# Editing a minibinder against a Frankia epoxide hydrolase

The target was a putative limonene-1,2-epoxide hydrolase from Frankia.

Target sequence: MSDKHELLVSQFLDRLVERDYDAAASYVAADARYHVSAWQPAVVGRPAIRAEFDRQAALYSAFQYELVTVASTDTVVFTERLDSLTMGGRSVVLHWCGVFTFDADGLISVIRDYYDIKELEQALAPA

Starting binder: MTLEEARERFRKAMRENGFPGFAELLTEDNIDIVMYFYPDMIETKSEEQVEKMKELFDELVELQEELQQ

Backbone model:
Amino acid sequence: MSDKHELLVSQFLDRLVERDYDAAASYVAADARYHVSAWQPAVVGRPAIRAEFDRQAALYSAFQYELVTVASTDTVVFTERLDSLTMGGRSVVLHWCGVFTFDADGLISVIRDYYDIKELEQALAPA
Amino acid sequence: MTLEEARERFRKAMRENGFPGFAELLTEDNIDIVMYFYPDMIETKSEEQVEKMKELFDELVELQEELQQ
Repeated sequence: MSDKHELLVSQFLDRLVERDYDAAASYVAADARYHVSAWQPAVVGRPAIRAEFDRQAALYSAFQYELVTVASTDTVVFTERLDSLTMGGRSVVLHWCGVFTFDADGLISVIRDYYDIKELEQALAPA
Repeated sequence: MTLEEARERFRKAMRENGFPGFAELLTEDNIDIVMYFYPDMIETKSEEQVEKMKELFDELVELQEELQQ
């Protein structure tokens, strides 16, 4: 189960890299909760999450990721990543942690993303 | 007050509060990027640190919404 969940998470992230948001949305539960940032309220439900991917697609012209560490329990996958984002003509690399909880049907029921806004600010700051 | 004047006031507040990089992104074309990350900017600051910045952000958002109607 944990190996299957880890594969599903990487497949989900790959759909986001490909900007195939219909396919990405098919990995989440109908009532899934997506915390775009761990400290913020969730985007709730597959239709709202699908719309959030459109919002992110308008902000980011490119997204890539590199898995540094992956670990899992029976129902939760923890990903330590280096995420590359292009926004406003600027490309930045950030330390990122994405936490994915799975339901009994093998769908992602919770996504919670952790990043450091000060790291992003430093990457954006004038030279 | 014009929309650009509101933007410049908020840029100044961002610079003064440790966000010069985001201030550089706050343009006519990139305002949505700055607005997207704004909630996370204030989560790392005390209420005292963000009080003025929040006032200016709220004014900018209200003005932008009024002009889009």

All structures and effects on binding here came from computed models of the complex and their scores, not from measurements.

## 1. F37E and D40E

The binder's F37 lay against target Y60, M87, Y115, I117 and L120, while its D40 hydrogen-bonded to target S37, Q40 and Y115. Predicted binding was sharply reduced, and the mutant had no reliable placement. A charged glutamate probably suited F37's hydrophobic surroundings poorly, though the longer acid at 40 may also have hurt.

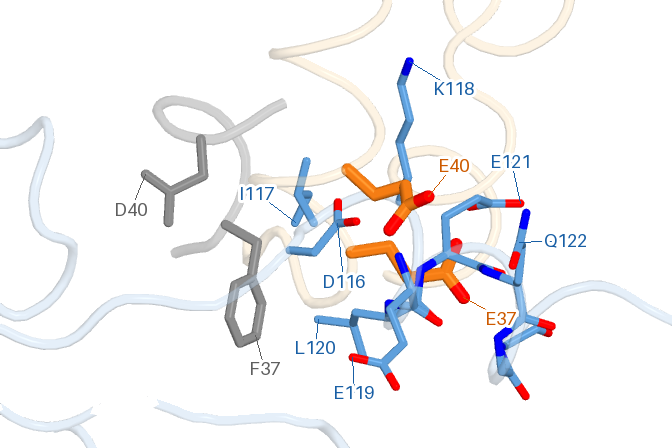
F37E and D40E overlaid on the earlier pose near target I117 and L120, with old side chains gray, new ones orange and target residues blue. Here and below, any dashes link polar atoms that lie close in one sampled model; the text follows the consensus of the predictions, so the two can differ.

## 2. F22N and N30Y

Binder F22 touched target I117, L120, E121 and L124, whereas N30 only grazed target G88. The calculation strongly disfavored the pair and left the binding mode uncertain. Small, polar asparagine would be a poor cover for the three aliphatic side chains that the ring had reached.

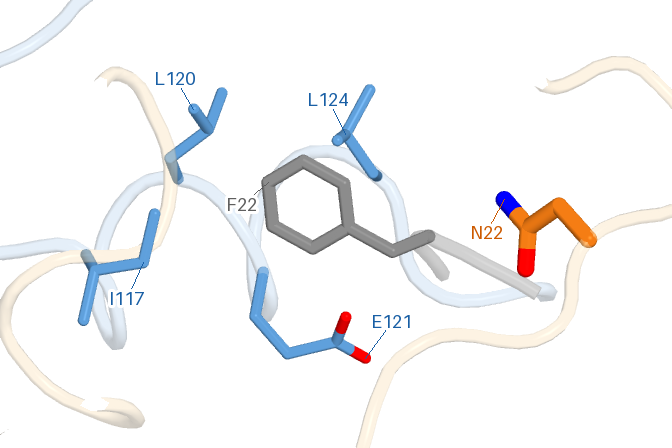
F22N on the earlier pose, with target I117, L120, E121 and L124.

## 3. D29G and E43L

Both edits fell in binder loops, where D29 had no lasting target contact and E43 rested against target W39. By the score, this mutant was far inferior, with no dependable pose. The old contacts offered little explanation, since leucine can ordinarily sit beside tryptophan.

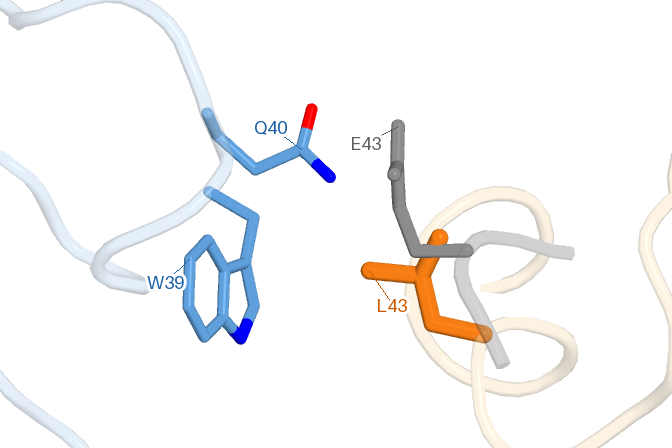
E43L beside target W39 and Q40, overlaid on the earlier pose.

## 4. P39L and D40K

In the binder's third helix, P39 brushed target Q40, and D40 bonded to target S37, Q40 and Y115. Predicted binding was greatly reduced, and no convincing complex emerged. Lysine cannot accept hydrogen bonds as aspartate does, so that polar cluster may have lost its partner.

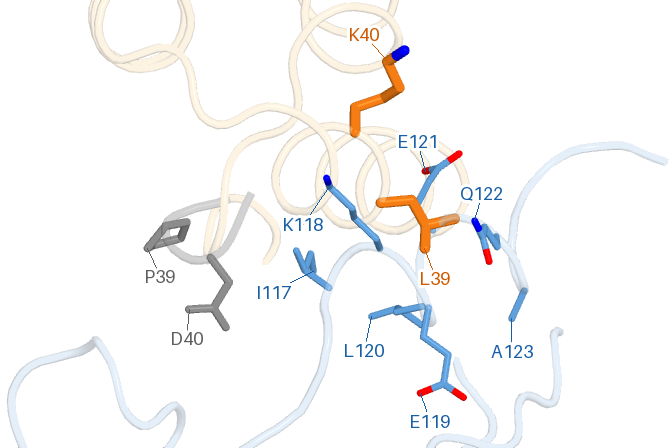
D40K and P39L superimposed on the earlier pose, with target I117 through A123.

## 5. P20S and F37S

Binder P20 met target E121 at the start of the second helix, and F37 occupied the patch around target M87 and Y115. The double serine mutant was heavily disfavored by the calculation and could not be placed with confidence. Like glutamate, serine at 37 would give up a broad nonpolar contact, although losing the rigid proline could also have mattered.

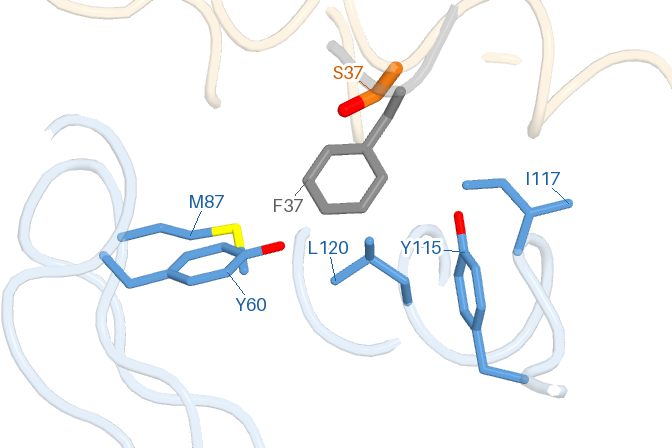
F37S on the earlier pose, among target Y60, M87, Y115, I117 and L120.

## 6. G21K and M41W

The backbone of binder G21 hydrogen-bonded to target E121, and M41 made slight contact with target I117. This pair proved far inferior by the score, its position unresolved. Both edits added bulk, and a side chain at 21 may have obstructed the close backbone approach.

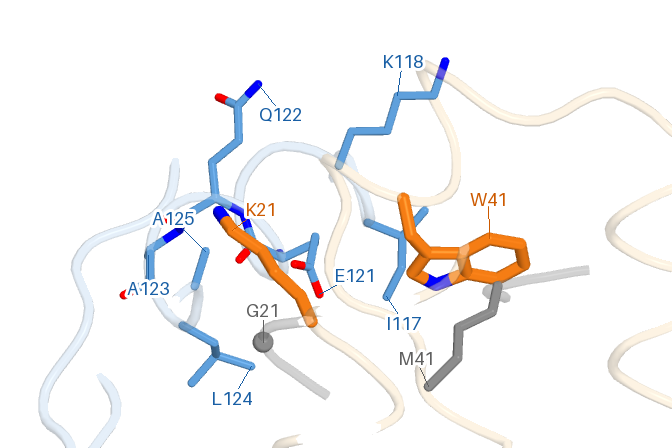
G21K and M41W overlaid on the earlier pose, near target I117, K118 and E121.

## 7. G21L and Y36I

Besides the binder's G21, with its bond to target E121, this mutant changed Y36, which touched target V36, R55 and L59 and hydrogen-bonded to E52 and Q56. Predicted binding was much reduced, with no trustworthy arrangement. Isoleucine lacks tyrosine's hydroxyl and reach, and leucine may have crowded position 21, so either edit could explain the loss.

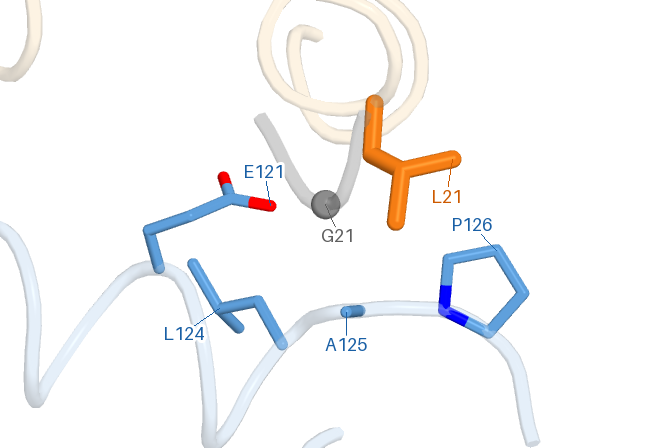
G21L on the earlier pose, with target E121, L124, A125 and P126.

## 8. G18A and D40E

Binder G18 lightly touched target E121, while D40 sat among target S37, Q40, Y115 and I117. Modest as the edits looked, the calculation disfavored them strongly and found no firm pose. Glutamate's extra carbon could have misaligned the hydrogen bonds, or the loop may have needed glycine's flexibility.

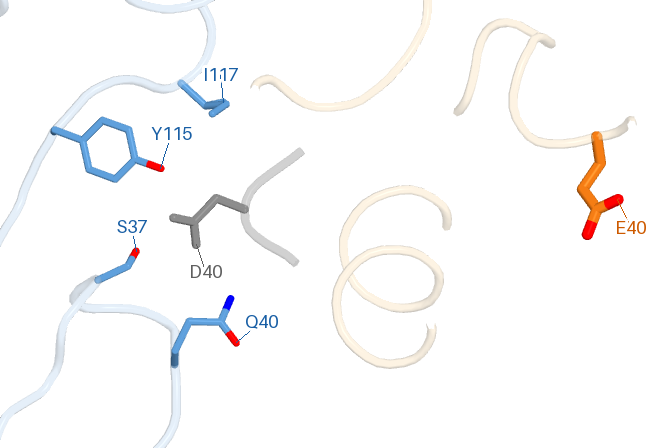
D40E laid over the earlier pose, beside target S37, Q40, Y115 and I117.

## 9. P20L and F22H

The binder's P20 and F22 both contacted target E121, with F22 also reaching I117, L120 and L124. The score put this mutant far below the incumbent, and its docking was uncertain. Histidine kept a ring but a smaller, more polar one, probably ill matched to those aliphatic neighbors.

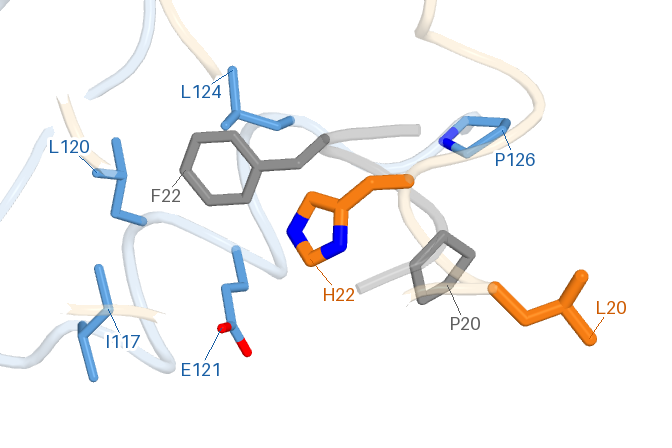
F22H and P20L with target I117, L120, E121, L124 and P126.

## 10. P20L and E43D

Binder P20, which touched target E121, again became leucine, and E43, beside target W39, was shortened by one carbon. A large reduction in predicted binding followed, without a credible pose. Proline may have helped shape the start of its helix, but the shorter acid's effect could not be separated out.

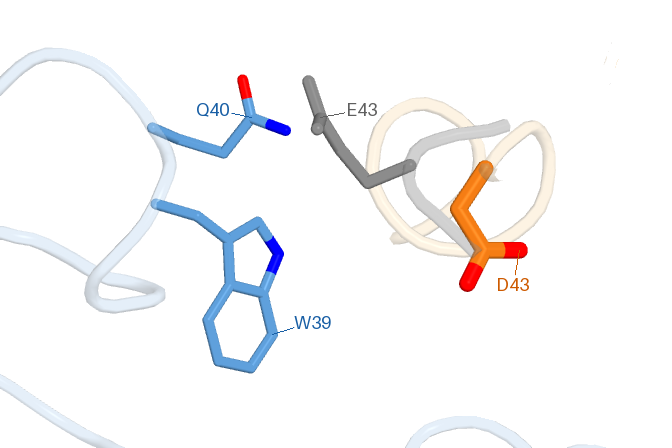
E43D next to target W39 and Q40.

## 11. G21L and E24F

In the binder's second helix, G21 bonded to target E121 and E24 leaned on target P126. The mutant was far inferior by the score and had no settled placement. Every replacement of G21 so far had fared badly, consistent with a tight space, though each had come with another edit.

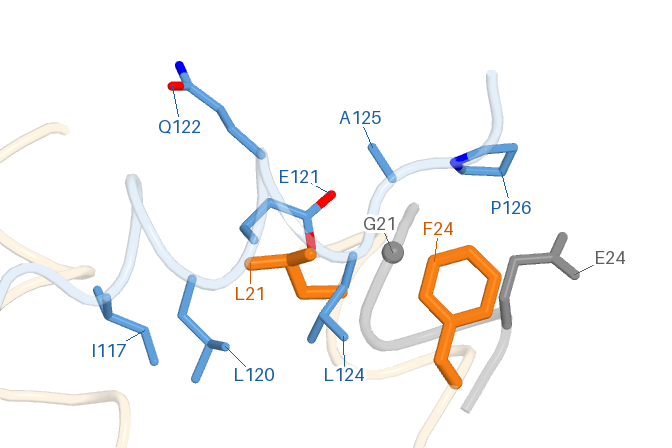
G21L and E24F overlaid on the earlier pose, around target E121, L124 and P126.

## 12. E24L and D40E

These edits replaced binder E24, the neighbor of target P126, and D40, the partner of target S37, Q40 and Y115. The calculation weighed heavily against them, leaving the complex ill defined. D40E had now lost ground with three different companions, suggesting that length mattered there as well as charge.

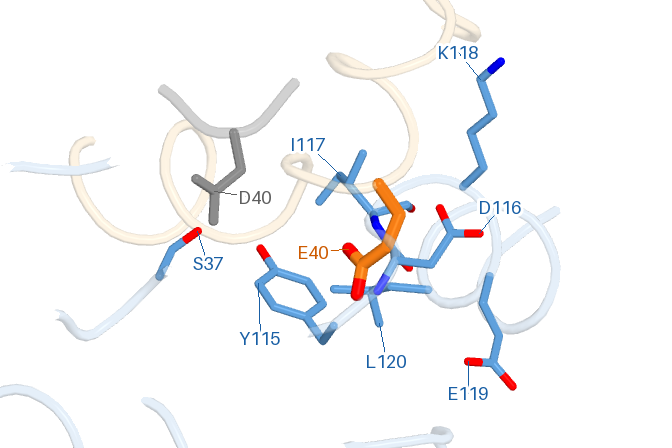
D40E on the earlier pose, with target S37, Y115 and I117.

## 13. G18P and L25F

Binder G18 skimmed target E121, and L25 lay against target L124. Predicted binding was steeply reduced, and the model gave no reliable pose. Proline may have forced the loop out of shape, or phenylalanine may have been too large for leucine's place.

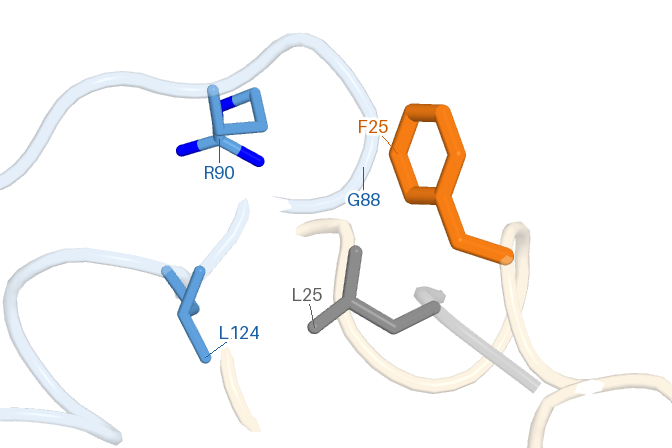
L25F superimposed on the earlier pose, near target G88, R90 and L124.

## 14. F19M and E43D

The binder's F19 rested on target E121, and its E43 on target W39. This mutant was inferior by the score, though less severely than the earlier ones, and its placement was also doubtful. Flexible methionine may have been a poor substitute for a flat ring, and aspartate may have fallen short of the tryptophan.

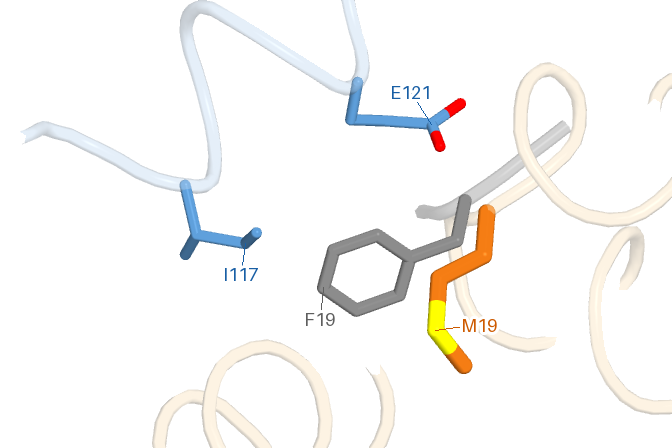
F19M with target I117 and E121.

## 15. F19L and M41Q

Binder F19 contacted target E121, while M41 just reached target I117. The pair was strongly disfavored by the calculation, with no clear binding mode. Both edits removed nonpolar surface near the same target helix, which possibly weakened the fit.

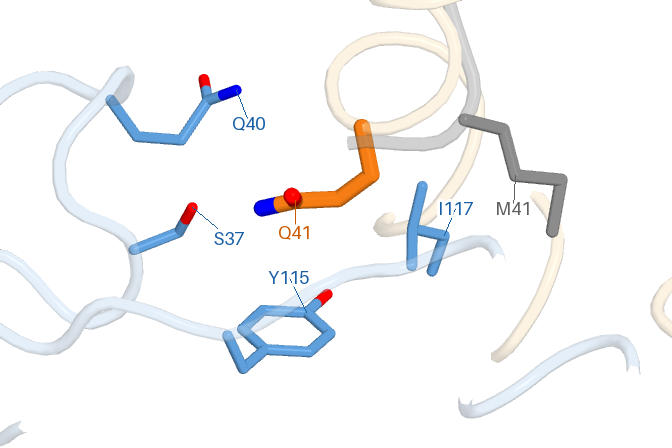
M41Q overlaid on the earlier pose, with target S37, Q40, Y115 and I117.

## 16. R7K and E43Q

R7, in the binder's first helix, had no persistent target contact, and E43 lay against target W39. Predicted binding was improved, and this mutant became the incumbent, carrying both edits forward.

Binder K7 still made no steady contact, and Q43 still touched target W39. In this model, binder G18 formed a backbone hydrogen bond to target K118, and F19 reached I117 and K118 as well as E121. Glutamine kept glutamate's length and polarity without the charge, a combination neither leucine nor aspartate offered. That may have suited the site, but R7K could have contributed too.

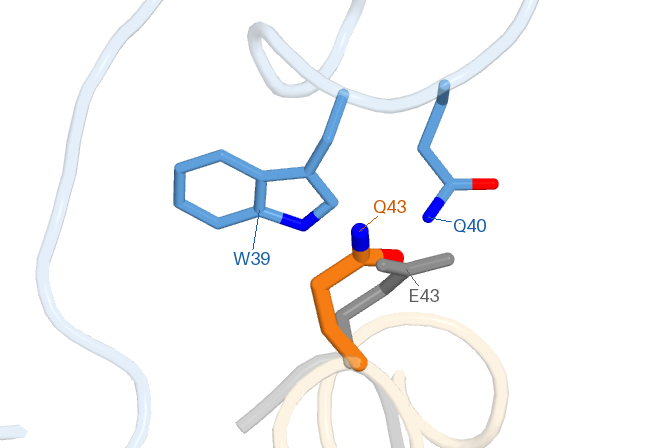
E43Q beside target W39 and Q40.

## 17. G18A and F22V

In the incumbent, binder G18 bonded to target K118, and F22 covered target I117, L120, E121 and L124. Predicted binding was greatly reduced, and the pose became unreliable. Valine, though hydrophobic, was probably too small to span that patch, and alanine may have disturbed the glycine loop.

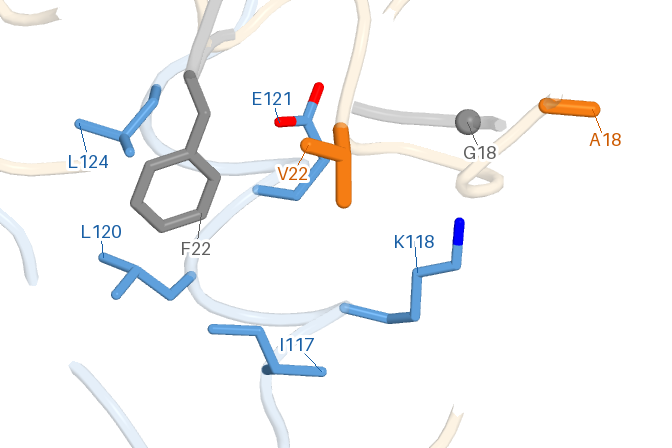
F22V and G18A on the earlier pose, with target I117, K118, L120, E121 and L124.

## 18. F19L and I33V

The incumbent's F19 touched target I117, K118 and E121, and its I33 touched target M87. Trimming both gave a mutant that was far inferior by the score.

Binder L19 kept only target E121, and V33 met target L59 instead of M87. Binder P20 also lost its contact with target E121, while Y36 gained one with target V36. The smaller side chains apparently shifted the fit and covered less of the target's 117–121 stretch.

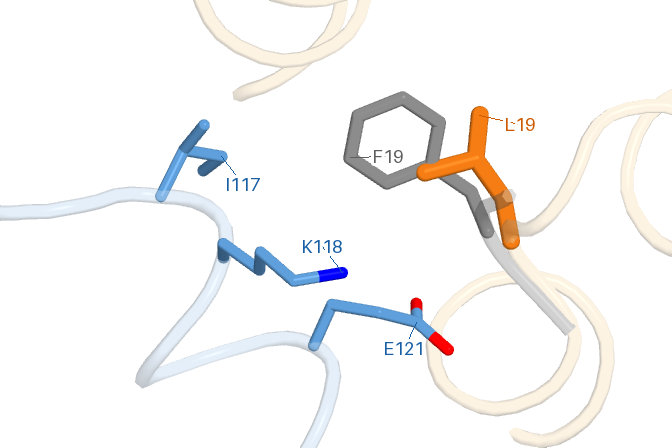
F19L with target I117, K118 and E121.

## 19. T44G and Q64H

Neither binder T44, in a loop, nor Q64, in the fourth helix, contacted the target consistently. The calculation favored this mutant over the incumbent, and both edits were kept. The new residues made no steady contact either, so the contacts did not explain the gain. Glycine might have eased the loop next to binder Q43.

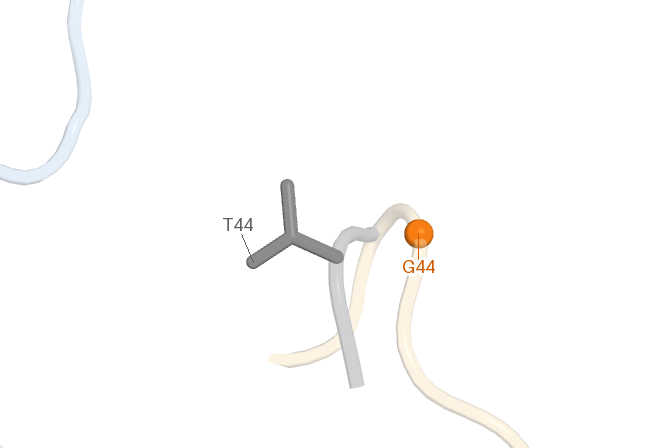
T44G, with no target residue close enough to draw.

## The best design

Mutant 19 was the best overall, combining R7K, E43Q, T44G and Q64H. Its predicted binding was greatly improved over the start, and its interface was modelled with confidence.

Final binder: MTLEEAKERFRKAMRENGFPGFAELLTEDNIDIVMYFYPDMIQGKSEEQVEKMKELFDELVELHEELQQ

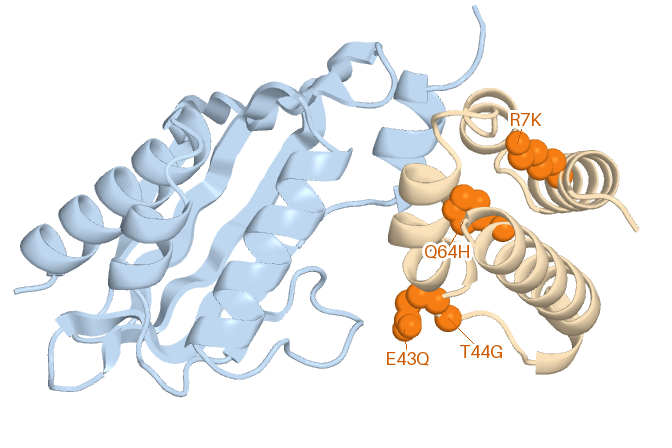
The whole final complex, with the target pale blue, the binder pale orange and side chains that differ from the start as orange spheres.

## What this target wants

The predictions favored keeping two large hydrophobic rings on the binder: F22 against target I117, L120 and L124, and F37 against target Y60, M87, Y115, I117 and L120. Binder F19 added cover over target I117, K118 and E121. Smaller or more polar replacements at these positions appeared only in disfavored mutants. Around them, binder L25 met target R90 and L124, and I33 met target L59 and M87.

The favored polar contacts came from a short acid, binder D40, bonding to target S37, Q40 and Y115, and from binder Y36, bonding to target E52 and Q56. Backbone bonds joined binder G18 to target K118, and binder G21 and F22 to target E121. The calculations argued against lengthening D40, reversing its charge, or replacing either glycine or the nearby P20. Beside target W39, neutral glutamine at binder position 43 accompanied a gain, while leucine and aspartate accompanied losses.

Every mutant carried two edits, so these single-position preferences are inferences. Overall, the predictions favored leaving the central contacts intact and making changes at the rim of the interface or beyond it.